Engineer: The starting design is an 87-residue minibinder against a bacterial polyketide cyclase/dehydrase/lipid transport protein.

Target: MKYSLKIIIDLPLKDTIDKMDTLENLKKWQDGLISARVISGNFGEQGAKTELKYDFGKRKITMIETILETEMPHHLIAEYRAPGVLNIQKNTFESTEDGKTVWRSENMFKFEGLGMKTLGLLMPGIFKKQSLKYMRDFKSFAESEIA

Starting binder: SNMTKKEVKKELRILIKEIEKLQKSGGDKKDLTKLVKKIGKVAKEGNLEQKLIDLAAEEDEKEDVSEDVHIDVIAKNLIKIAKKVIN

Modelled complex:
Amino acid sequence: MKYSLKIIIDLPLKDTIDKMDTLENLKKWQDGLISARVISGNFGEQGAKTELKYDFGKRKITMIETILETEMPHHLIAEYRAPGVLNIQKNTFESTEDGKTVWRSENMFKFEGLGMKTLGLLMPGIFKKQSLKYMRDFKSFAESEIA
Amino acid sequence: SNMTKKEVKKELRILIKEIEKLQKSGGDKKDLTKLVKKIGKVAKEGNLEQKLIDLAAEEDEKEDVSEDVHIDVIAKNLIKIAKKVIN
Repeated sequence: MKYSLKIIIDLPLKDTIDKMDTLENLKKWQDGLISARVISGNFGEQGAKTELKYDFGKRKITMIETILETEMPHHLIAEYRAPGVLNIQKNTFESTEDGKTVWRSENMFKFEGLGMKTLGLLMPGIFKKQSLKYMRDFKSFAESEIA
Repeated sequence: SNMTKKEVKKELRILIKEIEKLQKSGGDKKDLTKLVKKIGKVAKEGNLEQKLIDLAAEEDEKEDVSEDVHIDVIAKNLIKIAKKVIN
């Protein structure tokens, strides 16, 4: 499964990246995140692994982020692994002419479990919808600290 | 959503029976795919999406599966999950 998303964040590129690259900010904007712990390397650096724990009430999820490639402020490729699913997320960031940030996300999913394969056929739009909410939640967080 | 919970469950039972009949007769895989997608639409209209997500995630925590699978296997798994939702 592959899809691309784009949003515009009403902040300069440097300010956007500074807020995104801060480990302490993850809990401030990511819905359901209760723990973010670096288990290998240094946060945001190539090869770094971070354990992300989410609590959505009836469902608890542990996800491992691995930074595959980084050339910030413009480029970040991360792997996200959870039970039955692998996500490769390629992120690019550019300044607009009026000093805002364009964030593009290219997502690729590999469904490894029968449950996730079934869900992907049954509700193919749910992953793109969740990715867009993820990006919009960051936008809301980043822009709320301007005011 | 215009469907009641009772209407949703009734519609899901009808679709499950149609899938089971199609699988027994060796029917067209395109028709099987259409029935699977109809279950997704009915579940969405019945506000059952989260319950299906939770059941699918729970299944993958218990089993390690890495093979390519045919629509027939997916449909059988969907029936298994959907029956848990109905009951």

How does it sit?

Analyst: Its second, third and fourth helices cover a largely hydrophobic helical patch, including target L114, L119, L122 and M123. Binder D60 hydrogen-bonds to the backbone of target L114, G115 and M116, and binder D54 forms a salt bridge with target R59. All structures and binding changes here are computed, not measured.

Engineer: Call the best design so far the parent sequence. Where does L78->M land relative to it?

Analyst: On par in the prediction, so it isn't kept. Methionine in helix 4 meets target T118 and L122 just as leucine does, suggesting either hydrophobic chain serves.

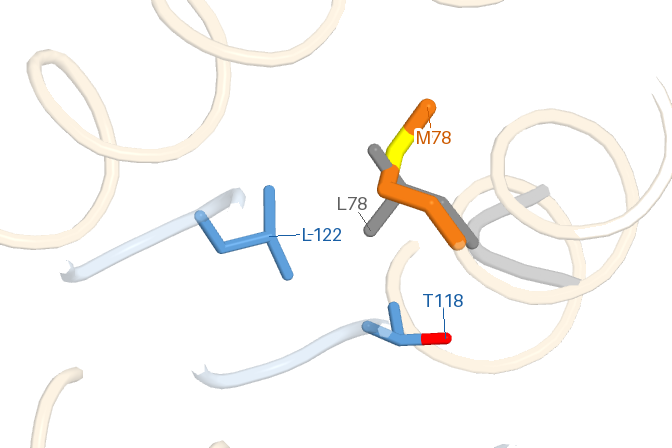
L78->M beside target T118 and L122, with the old side chain gray, the new one orange and target residues blue. Only one of the repeated predictions is pictured each time, with dashes for its possible hydrogen bonds; the text counts only contacts that most of the models share.

Engineer: Give a verdict on I39->V, E49->M and I74->H together: tighter, looser or the same?

Analyst: Predicted looser. The original residues touch target L122, M123 and T118, respectively. This candidate has no reliable placement, though a smaller valine and a more polar histidine may cover the patch less well.

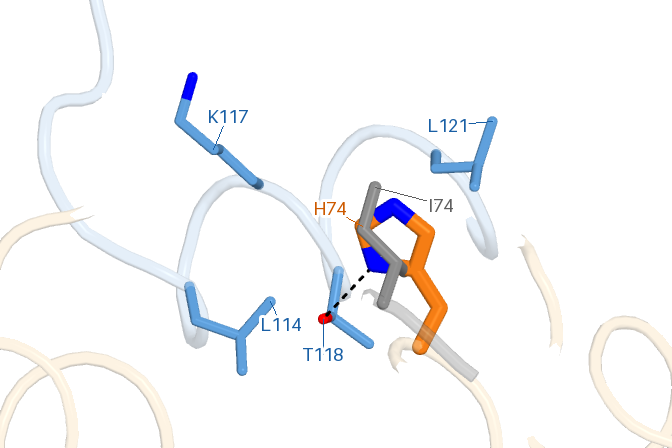
I74->H with target L114, K117, T118 and L121.

Engineer: Is binding increased, decreased or unchanged by E49->G, D54->F and E59->D?

Analyst: Decreased, by prediction, with the binding geometry unresolved. Phenylalanine cannot keep the salt bridge to target R59, glycine removes the side chain meeting target M123, and aspartate may fall short of target G115's backbone. Any of these helix 3 mutations could contribute.

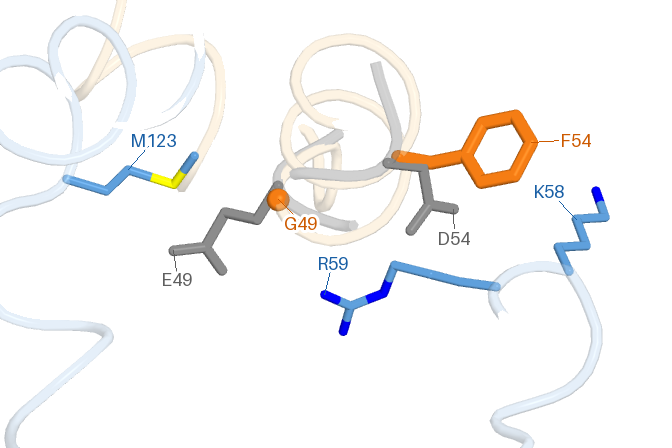
D54->F and E49->G overlaid on the parent's pose, near target K58, R59 and M123.

Engineer: Does G40->N with I74->M tend to improve or spoil binding?

Analyst: It is predicted to spoil it. Binder G40 grazes target L122, and binder I74 rests against target T118. Asparagine might crowd helix 2, but without a dependable pose the cause stays open.

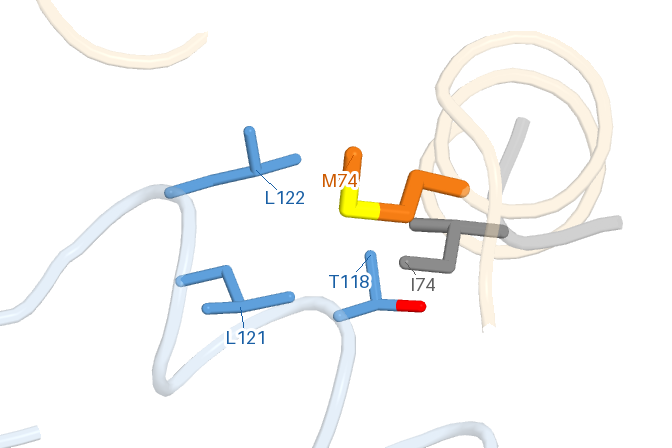
I74->M with target T118, L121 and L122.

Engineer: With K37->T and I53->R, should we expect improvement?

Analyst: No, expect a large decline. Binder K37 only brushes target L121, whereas binder I53 nestles against target L119 and I126. No clear pose emerges; putting a charge among those hydrophobic residues is a plausible cause.

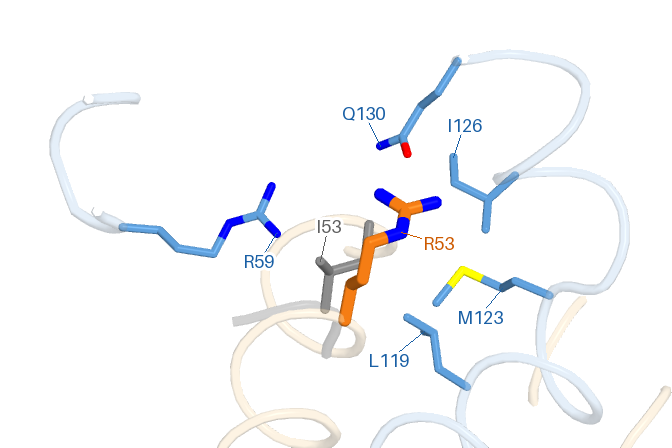
I53->R overlaid on the parent's pose, near target L119, M123 and I126.

Engineer: Could I53->L weaken the interaction?

Analyst: Unlikely; it is predicted to strengthen it, and this candidate becomes the parent sequence. Leucine keeps target L119 and I126 and also reaches target R59 and M116, so branching farther from the backbone seems to fit better. Binder loop residue S66 also gains hydrogen bonds to target E112, L114 and K117.

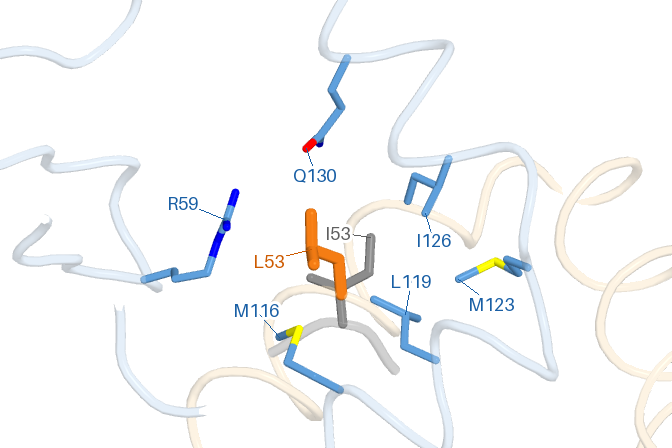
I53->L with target R59, M116, L119 and I126.

Engineer: Where does a candidate with D54->E, D60->G and I74->L land?

Analyst: Far below the parent sequence in the prediction, with no trustworthy placement. Binder D60 appears to cap the start of the target helix through its hydrogen bonds, which glycine has no side chain to make. That is the likeliest loss, although contacts with target R59, T118 and L121 could suffer too.

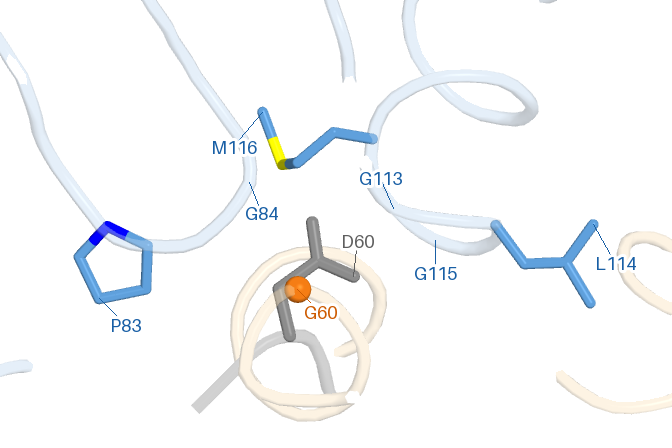
D60->G with target G113, L114, G115 and M116.

Engineer: Your verdict on K37->L: tighter, looser or the same?

Analyst: Looser, as modelled. Leucine in helix 2 still only skims target L121. Elsewhere, binder V36 loses that same residue and binder D54 loses its salt bridge. Gains, including a bridge from binder E61 to target R59, apparently don't compensate.

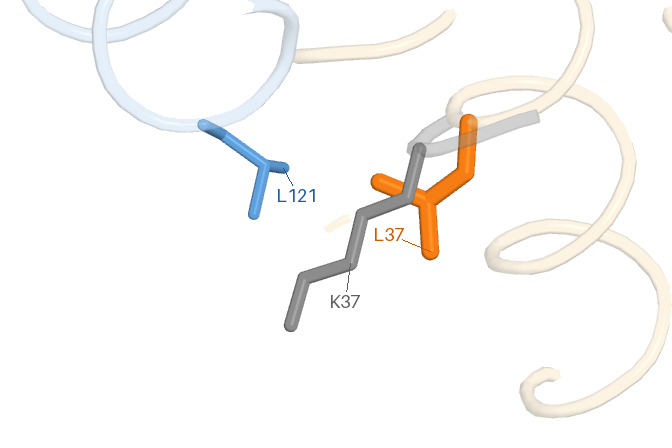
K37->L beside target L121.

Engineer: Classify the combined effect of A57->L, D60->T and E67->K.

Analyst: Predicted binding decreases. In the parent, binder A57 touches target R59, and binder E67's backbone bonds to target K117. The new contacts are uncertain, but neutral threonine probably cannot reproduce aspartate's hold on the target backbone.

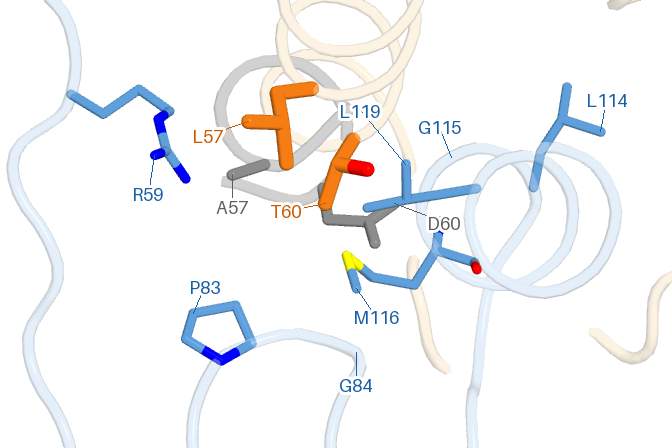
D60->T and A57->L with target R59, L114, G115 and M116.

Engineer: Does I74->L alone improve or spoil binding?

Analyst: Seemingly neither, by prediction, so the parent sequence stays. Leucine keeps target L121 and trades target T118 for K117, while binder S66 and V73 lose some contacts. This tolerance suggests the earlier decline involving I74->L owes more to the mutations at binder positions 54 and 60.

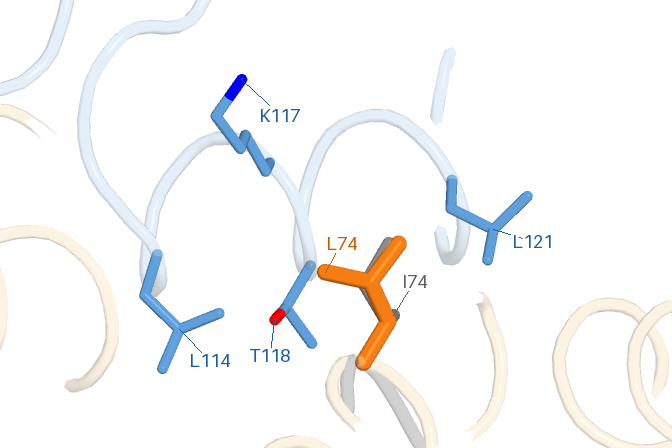
I74->L with target K117, T118 and L121.

Engineer: Should we expect improvement from L52->E, A56->P and L78->F?

Analyst: No, expect a steep decline. No pose is convincing, and each mutation is suspect. Glutamate brings charge beside target M123, proline may distort helix 3 opposite target G115 and L119, and phenylalanine may crowd target T118 and L122.

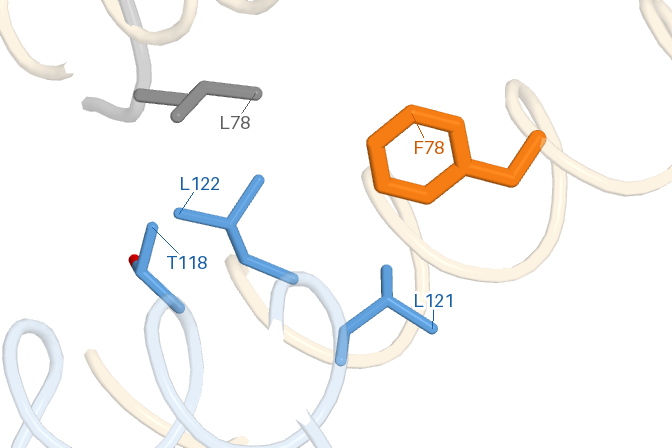
L78->F overlaid on the parent's pose, near target T118, L121 and L122.

Engineer: Could E59->R with I81->L weaken the interaction?

Analyst: Unlikely; predicted binding stays similar, and neither is kept. The new arginine leans on target L114, which glutamate only grazes, while binder position 81 remains marginal to target T118. Binder S66 loses hydrogen bonds, perhaps offsetting the gain.

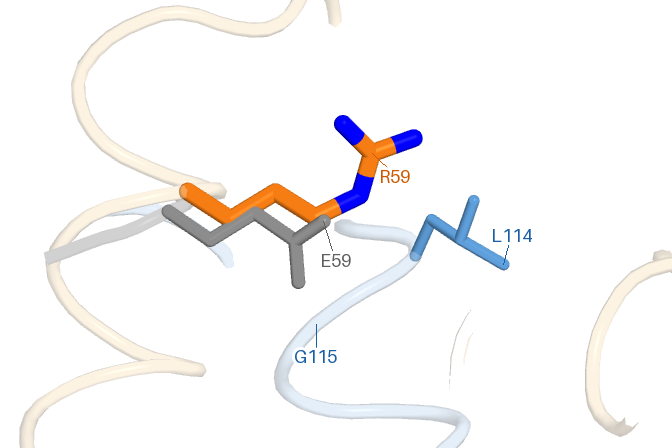
E59->R beside target L114 and G115.

Engineer: Where does A56->R land against the parent sequence?

Analyst: Far below it, as computed. Alanine in helix 3 lies against target G115 and L119. The arginine candidate finds no settled pose, probably because such a close approach leaves no room for a long, charged chain.

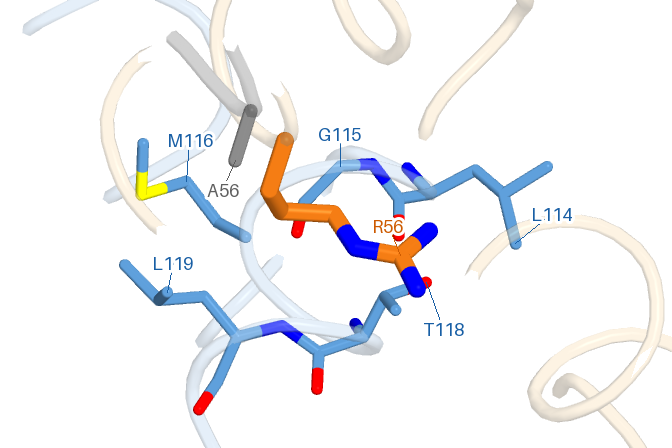
A56->R overlaid on the parent's pose, near target G115, T118 and L119.

Engineer: Tighter, looser or the same with E61->Q and S66->R?

Analyst: Predicted tighter, and both enter the parent sequence. Glutamine keeps the contact with target P83, while arginine gives up serine's hydrogen bonds and just brushes target E112. Binder E59 gains a bond to target G115 and binder V69 meets target K117, but binder L53 and E67 lose contacts. These exchanges don't clearly explain the gain.

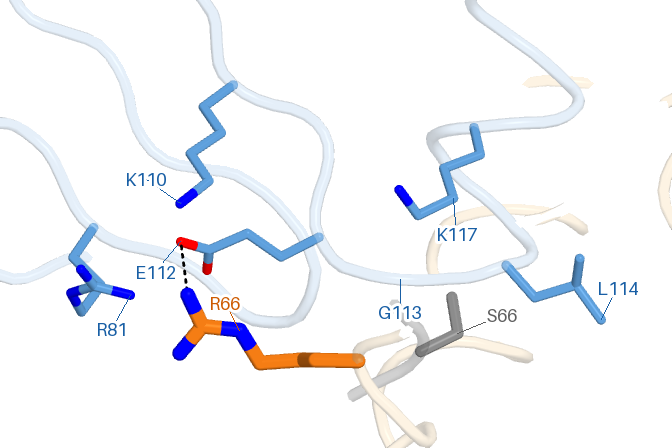
S66->R with target E112, L114 and K117.

Engineer: How would you classify A57->M with I74->V?

Analyst: Decreased binding is predicted. Methionine reaches target I61 and M116 in place of alanine's contact with target R59, and the shorter valine loses target L121. Binder L53 and E59 lose contacts too, so added bulk may shift helix 3, though neither mutation is isolated.

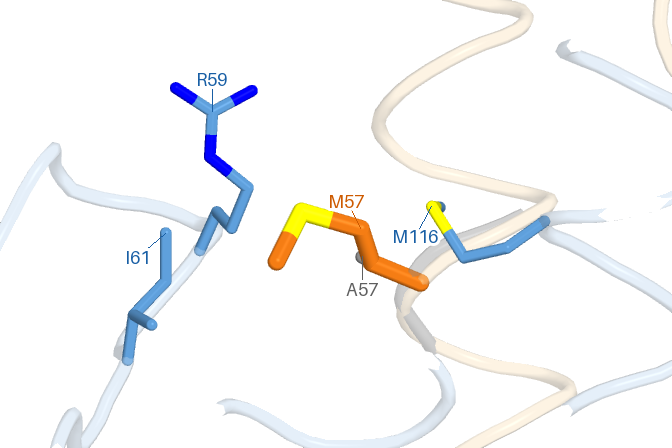
A57->M with target R59, I61 and M116.

Engineer: Do I39->Y, L52->F and E59->A tend to improve or spoil binding?

Analyst: They are predicted to improve it, and all are carried forward. Tyrosine retains target L122, and phenylalanine spans target L122 and M123, where leucine meets only M123. Alanine forfeits the bond to target G115. Binder K37 settles against target L121, while binder L78 leaves target T118. Broader aromatic coverage may help, but the credit belongs to the set.

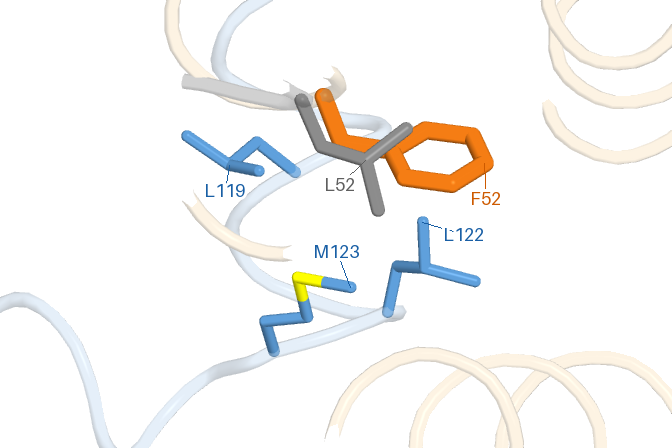
L52->F with target L119, L122 and M123.

Engineer: If we introduce A43->E, L48->E and F52->Y, should the binder improve?

Analyst: No, expect a large decline. Binder A43 and L48 lie at the fringe of target M123, which binder F52 covers. The candidate cannot be placed reliably; new carboxylates and a hydroxyl probably suit that hydrophobic neighborhood poorly.

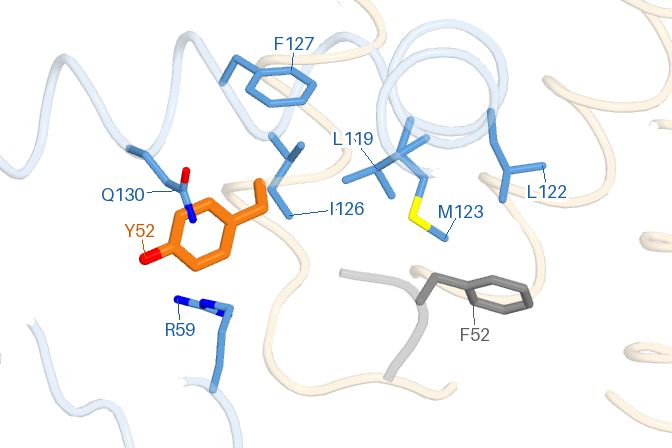
F52->Y overlaid on the parent's pose, near target L119, L122 and M123.

Engineer: Which design comes out best?

Analyst: The one carrying I39->Y, L52->F, I53->L, E59->A, E61->Q and S66->R. It is predicted to bind far better than the start, with a confidently modelled interface.

Final binder: SNMTKKEVKKELRILIKEIEKLQKSGGDKKDLTKLVKKYGKVAKEGNLEQKFLDLAAEADQKEDVREDVHIDVIAKNLIKIAKKVIN

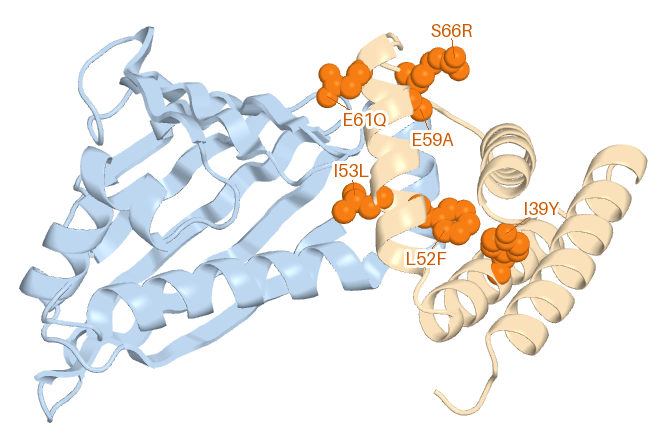
The final complex, with the target pale blue, the binder pale orange and side chains differing from the start as orange spheres.

Engineer: What does this target want from a binder?

Analyst: The predictions favor closely fitted hydrophobic coverage: leucine at binder position 53 against target L119 and I126, small alanine at binder 56 opposite target G115, and, as part of a set, binder Y39 and F52 over target L122 and M123. In helix 4, position 74 accepts isoleucine or leucine, and 78 leucine or methionine.

They also favor keeping binder D60 against the target backbone and binder D54 beside target R59, although neither is mutated alone. They disfavor arginine at binder 56 and leucine at 37 and, less certainly because those mutations come in groups, proline in helix 3, bulk at 57, and new charges facing the hydrophobic patch.